# Substitutions in a minibinder against a Bacillaceae cytosolic protein

The target is a cytosolic protein from Bacillaceae, or possibly one domain of it. Its site combines an N-terminal helix bearing hydrophobic side chains with strands and loops carrying several acidic residues.

Target sequence: MSFLKSIIRRYEKYSGTSENNSDEQLRTRYYKANFNQVFQAVEDLLKVDPTARITSVSKEHGEISAELNGRIQSFLTVTIITTKPFETAVDLHISTERFSLAGMNPALRQEVFKIYEKLGKTFPFIGAGKYGNQ

Starting binder, 76 residues: DLDMSDDEFFDYLERRFPEFRRKLRRLKRMLERGSSGYPRAARRAYQLVKIVRYARRRGMSEENIREAVRRALADV

In silico complex, binder last:
Amino acid sequence: MSFLKSIIRRYEKYSGTSENNSDEQLRTRYYKANFNQVFQAVEDLLKVDPTARITSVSKEHGEISAELNGRIQSFLTVTIITTKPFETAVDLHISTERFSLAGMNPALRQEVFKIYEKLGKTFPFIGAGKYGNQ
Amino acid sequence: DLDMSDDEFFDYLERRFPEFRRKLRRLKRMLERGSSGYPRAARRAYQLVKIVRYARRRGMSEENIREAVRRALADV
């Protein structure tokens, strides 16, 4: 029994963006910026969003967590990893108490797209799923 | 999917980053035991999976790989 395979399945199938996501729009997006730039931009966009409440900021771990109170109350964790100078990946894990085995709830998908679009206005978008199997 | 077993994954990281060996072993134990702190440990493990995928495919710089690993293990 592999705990890593269980963890990968949980994070990539039901609850967010991933490198190999079957939905092209939910593949991990990369931006032309360094770690500090992207981290600050994510923190700022969550701070100014009246439906978001930041619950944890950990620059040390490259993570920011927030409660989102839009159409559906949900819990967001943003993970930020720089892969190369000026190539930074942003992953969004978003969940609610209700699970859907058929895919991500459309309202939660819209929350993901909203965040990615705001980042793309701040930094050049340079690719999605760049290190996946596709 | 990850094409490594759990042991192979951690052995790879420990050989690659001997400076993080103690933290890597602690993380592995937390995941094997399913103890208090498992949800945080699972998130750190997933970060490490992504780092290994990045490193194997398109060559993150050595500095960026080490820094990403350090960040993932900071609270371990």

All structures and binding outcomes here come from computation, and none from measurement. Each variant is made from the working design, the best binder so far, and compared with it. Substitutions are always in the binder and carry forward only where stated.

## 1. A42E and A74I

What do A42E in helix 3 and A74I in helix 4 do?

Together they are expected to enhance affinity, and both enter the working design. E42 keeps alanine's contact with target I7 and adds a salt bridge to target R10. The larger I74 reaches target H61 as well as E60. Either could explain the gain.

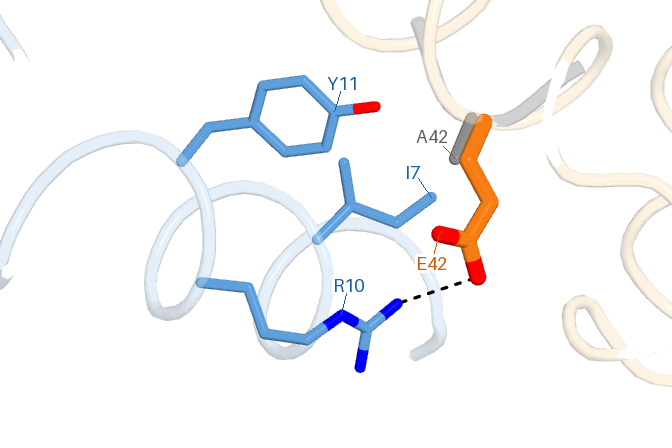
A42E beside target I7, R10 and Y11, with the old side chain gray, the new one orange and target residues blue. Here and below, any dashes link polar atoms that lie close in one sampled model; only those that persist from model to model count as bonds in the text.

## 2. R44V, Y54I and N64D

How do R44V and Y54I in helix 3 fare with N64D in helix 4?

The modelled interface deteriorates. Valine loses arginine's bonds to target H61 and E63, isoleucine cannot make tyrosine's hydrogen bond to target D91, and D64 only grazes target T83. Any of these losses may contribute.

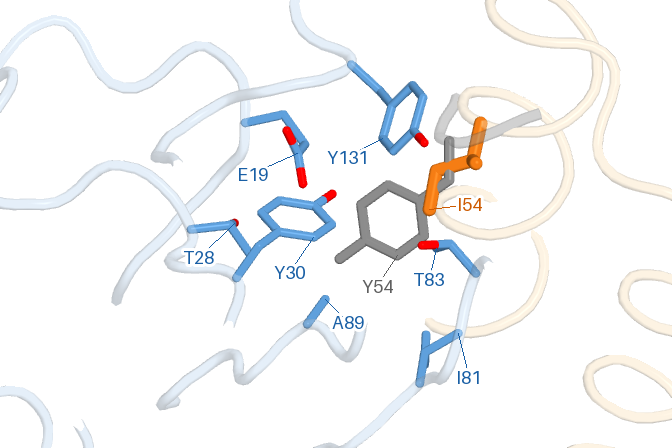
Y54I among target E19, I81, T83 and Y131.

## 3. Y54R and N64T

What follows from pairing Y54R with N64T?

Predicted affinity is essentially unchanged. R54 forms salt bridges to target E19 and D91 and a hydrogen bond to target Y30, but gives up tyrosine's packing against target I81 and A89, perhaps an even trade. T64, like asparagine, rests against target T83.

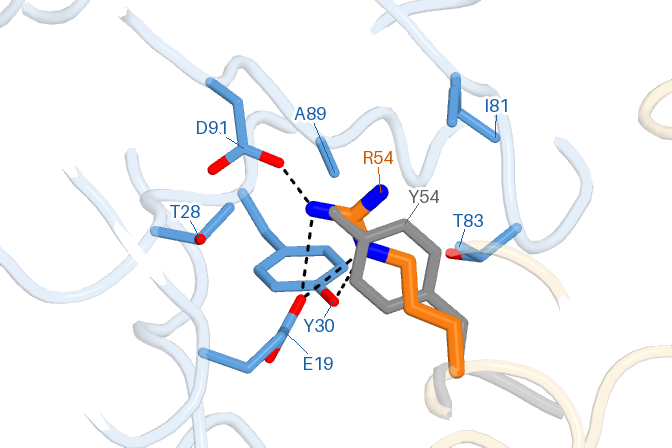
Y54R with target E19, Y30, I81 and D91.

## 4. R53K and R71L

How does the design respond to R53K in helix 3 and R71L in helix 4?

It is predicted to bind more weakly. K53 preserves the salt bridge to target E12. L71 still meets target E60 but loses packing against target F35 and H61 and a hydrogen bond to the target K59 backbone, making it the likelier cause.

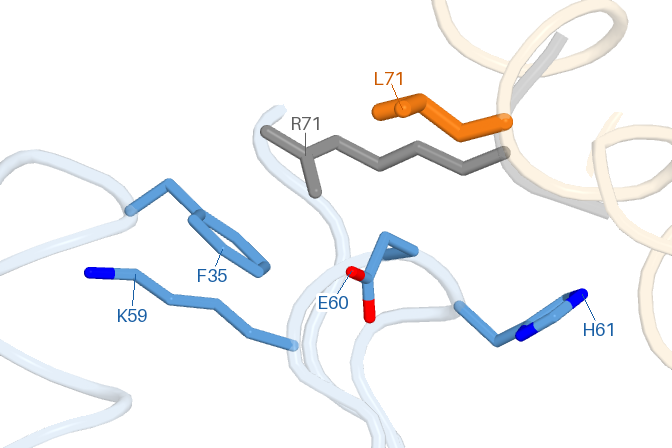
R71L near target F35, K59, E60 and H61.

## 5. D75N

Does D75N, in the binder's C-terminal loop, matter?

The calculation finds little difference. Aspartate touches and hydrogen-bonds to target H61, whereas asparagine bonds to target E60. A negative charge here seems dispensable.

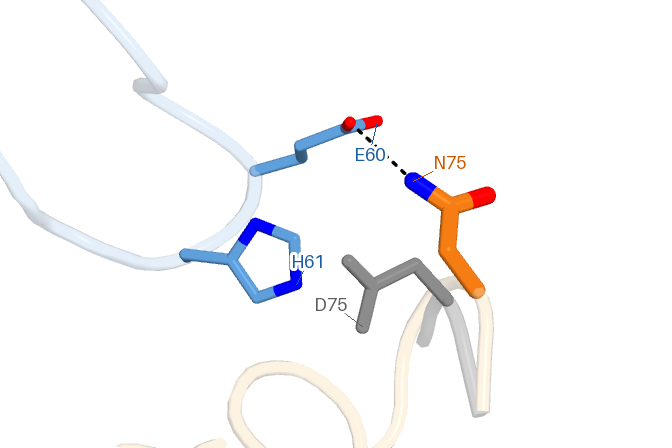
D75N beside target E60 and H61.

## 6. S35Y and R71L

What if R71L comes with the loop substitution S35Y?

The pair is disfavored by the calculation. Neither side chain at binder position 35 makes lasting contact with the target, and L71 merely brushes target E60 and H61. Binder Y54 also loses its bond to target D91. Both variants containing R71L fall behind, suggesting that arginine's reach and polar tip are useful.

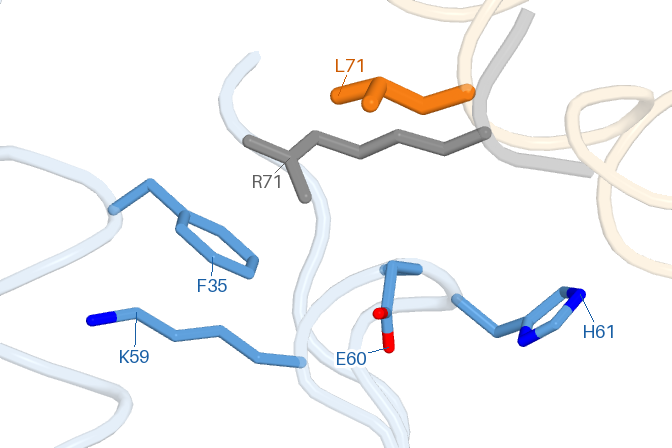
R71L with target F35 and K59 through H61.

## 7. L31I, E42Y and R43K

What comes of L31I in helix 2 with E42Y and R43K in helix 3?

Expected affinity holds about level. Y42 forfeits the salt bridge to target R10. However, I31 extends its packing from target F3 to L4 and I7, and K43 forms a salt bridge with target E63, which arginine only lay against. These gains may offset the loss.

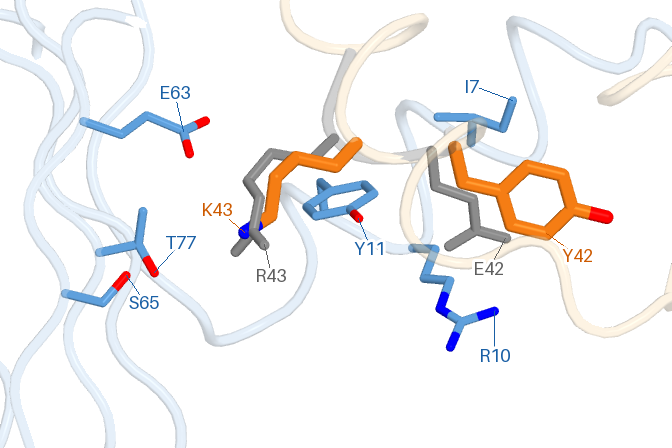
R43K and E42Y near target I7, R10, Y11 and E63.

## 8. A45D and V49A

How do A45D and V49A, both in helix 3, affect the design?

They are expected to reduce affinity sharply. The variant cannot be placed reliably, so its contacts are unknown. Previously, A45 lay close to target L4 and I7, and V49 packed against target I8. Putting a charge beside this hydrophobic patch while shrinking a packing residue is plausibly costly.

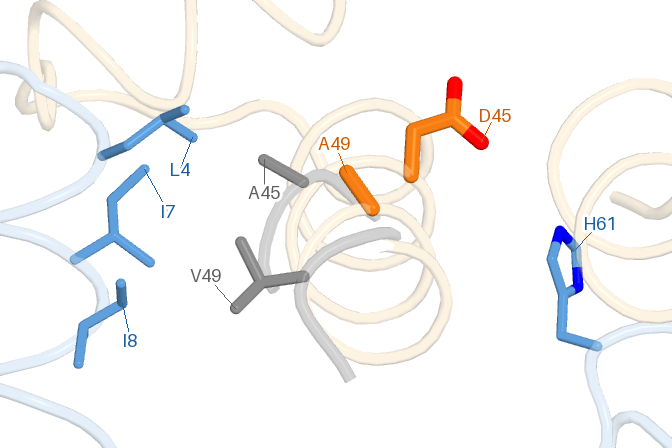
V49A and A45D laid onto the earlier design's pose, with target L4, I7 and I8.

## 9. N64D

What does N64D do alone?

The variant is predicted to bind more weakly. Asparagine packs against target T83, whereas aspartate only skims target T83, K84 and P85. Since neutral threonine keeps that packing, the cost may come from drawing a charged group partly out of water.

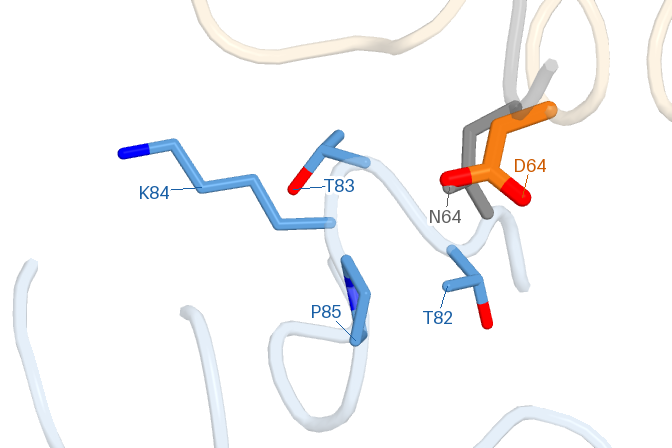
N64D beside target T82 through P85.

## 10. F9W, F10I and E42Y

What happens when F9W and F10I in helix 1 accompany E42Y?

The modelled interface deteriorates severely, with no dependable binding geometry. In the working design, F9 and F10 cover target L4 and F3, respectively, and E42 pairs with target R10. E42Y was tolerated in variant 7, so suspicion falls on the reshaped hydrophobic contacts, although its possible compensations there are absent here.

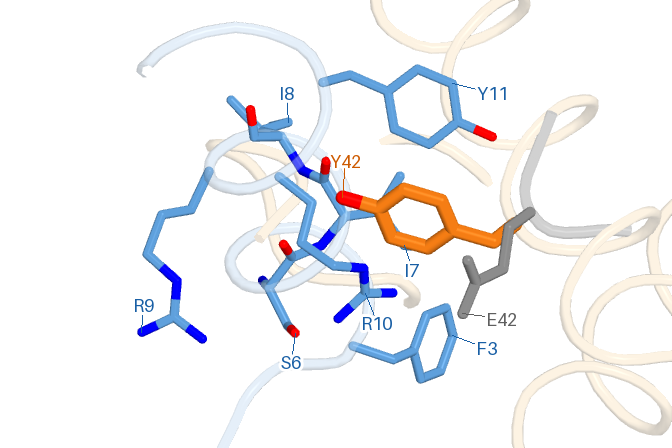
E42Y laid onto the earlier design's pose, near target I7, R10 and Y11.

## 11. D6V, R57D and M60H

How do D6V in helix 1, R57D in helix 3 and the loop substitution M60H fare?

The calculation strongly disfavors them and settles on no clear pose. D6 had hydrogen-bonded to target S2 and the backbone of target F3 and L4, a helix-capping arrangement that valine cannot provide. R57 had only marginal contacts, and M60 lay against target T83. Losing the cap is a plausible cause, but it is not isolated.

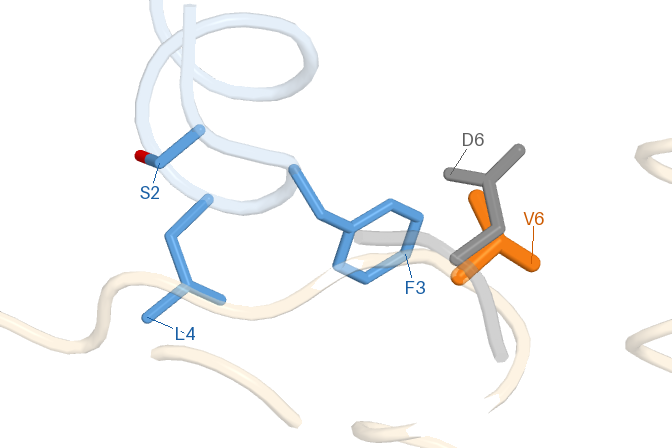
D6V beside target S2, F3 and L4.

## 12. D1Q, Q47R and N64T

What is the effect of N-terminal D1Q, Q47R in helix 3 and N64T?

The modelled interface improves, and all three join the working design. R47 retains the hydrogen bond to the target H61 backbone, adding a salt bridge to target E63 and packing against target T79 and I81. Q1 hydrogen-bonds to target N20, which aspartate scarcely reached, and T64 maintains contact with target T83. The credit cannot be divided.

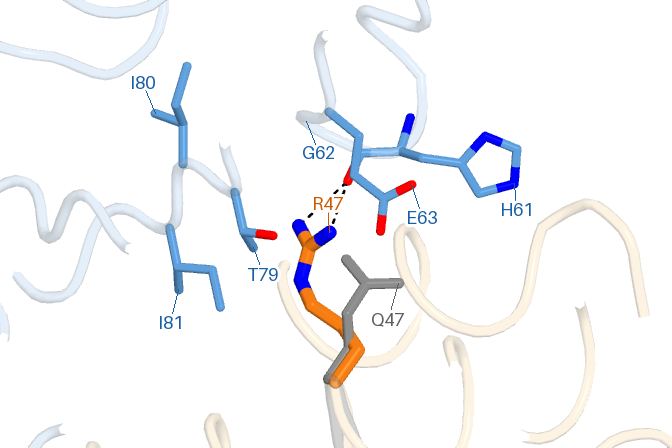
Q47R among target H61, E63, T79 and I81.

## 13. E42F, Y46R and R57N

Where do E42F, Y46R and R57N, all in helix 3, lead?

Predicted binding is far weaker, and the new contacts cannot be assigned. Phenylalanine cannot replace the salt bridge to target R10. Y46R removes a ring nestled against target I7, I8, Y11 and E12, while R57N shortens a side chain that bonded to the backbone of target K130 and G132. Each could contribute.

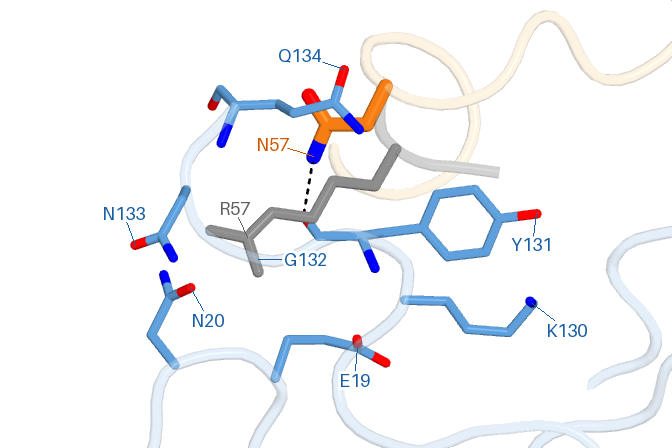
R57N near target E19 and K130 through Q134.

## 14. M4F and R47L

What results from the loop substitution M4F together with R47L?

A large drop in affinity is expected, and the binder's placement becomes uncertain. M4 had no persistent target contact, whereas R47 engaged target E63 and the target H61 backbone. Leucine's side chain offers neither charge nor hydrogen bonds, so R47L is the likelier explanation.

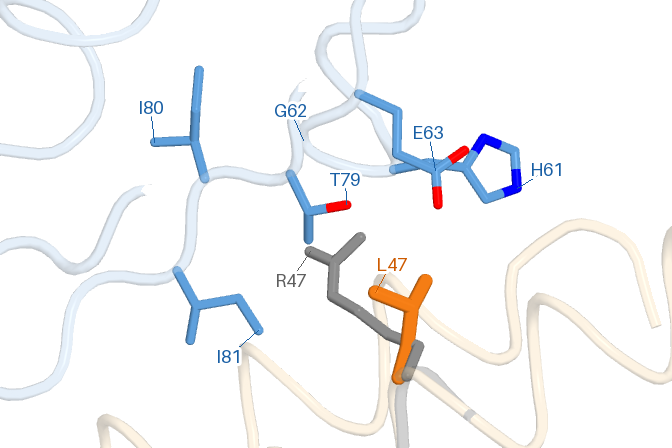
R47L laid onto the earlier design's pose, with target H61, E63 and T79.

## 15. Y54R

How does Y54R behave alone in the present working design?

The variant is predicted to bind more tightly and becomes the working design. Arginine again trades some aromatic packing for salt bridges to target E19 and D91 and a hydrogen bond to target Y30, which seems to suit this acidic patch. The sequence differs from variant 3 only by D1Q and Q47R, so context may matter, though the contacts do not show how.

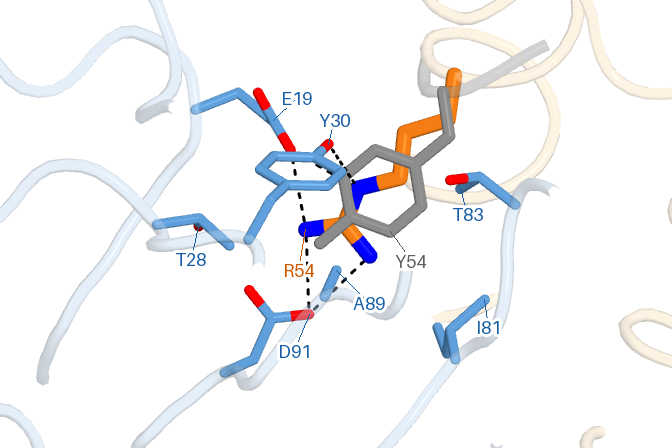
Y54R among target E19, Y30, T83 and D91.

## 16. E42Q

What does E42Q, an exchange of acid for amide, do?

It is strongly disfavored by the calculation. Q42 still touches target I7, but loses packing against target Y11, and a hydrogen bond replaces the salt bridge to target R10. The charge appears important in this design; variant 7 may have tolerated its loss because of the accompanying substitutions.

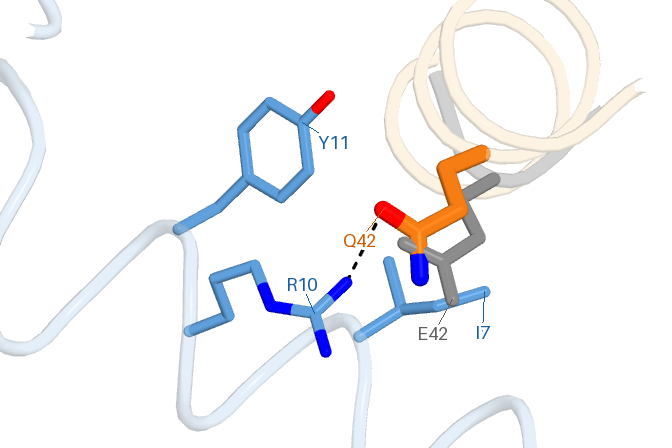
E42Q beside target I7, R10 and Y11.

## 17. Y46F and I74A

What happens with Y46F and the reversion I74A?

The modelled interface deteriorates greatly. F46 still packs against the target's helix but lacks the hydroxyl that bonded to target E12. A74 keeps contact with target E60 and loses target H61. Either loss, or both, may be responsible.

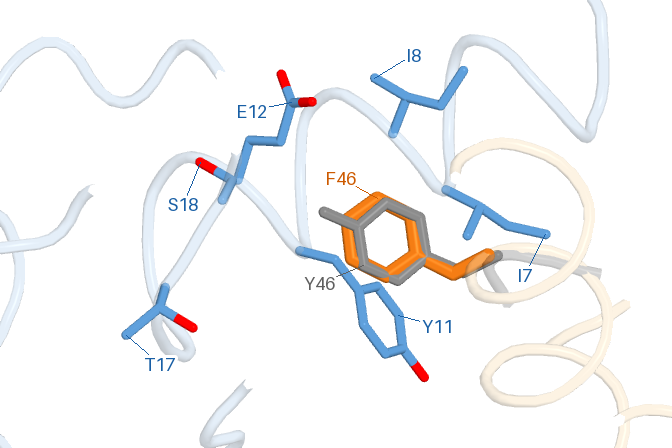
Y46F with target I7, I8, Y11 and E12.

## The final design

Variant 15 is the best overall. It carries D1Q, A42E, Q47R, Y54R, N64T and A74I, has a confidently modelled interface, and is predicted to bind far more tightly than the starting binder.

Final sequence: QLDMSDDEFFDYLERRFPEFRRKLRRLKRMLERGSSGYPRAERRAYRLVKIVRRARRRGMSEETIREAVRRALIDV

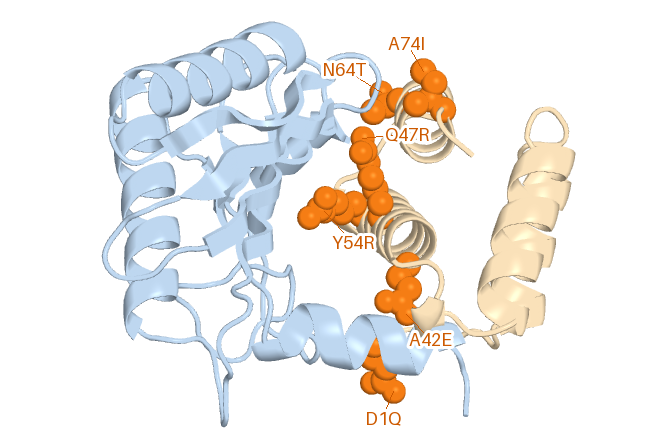
The final complex, with the target pale blue, the binder pale orange and side chains that differ from the start as orange spheres.

## What this target wants from a binder

Along the target's N-terminal helix, the predictions favor hydrophobic cover from binder F9, F10, L31 and V49, edged by polar partners: binder D6 at the helix's start, E42 opposite target R10, and Y46 bonding to target E12.

Across the strands and loops, they favor long, basic side chains, with binder R47 meeting target E63 and binder R54 meeting target E19 and D91. Around target E60 and H61, they favor arginine at binder position 71 and probably isoleucine at 74. Binder position 64 accepts neutral asparagine or threonine against target T83.

The clearest things to avoid in the binder are glutamine at 42 and aspartate at 64, each tested alone. Combined substitutions also caution against a charge at 45, disturbed packing at 9, 10, 46 and 49, and aliphatic replacements for D6, R44, R47 or R71.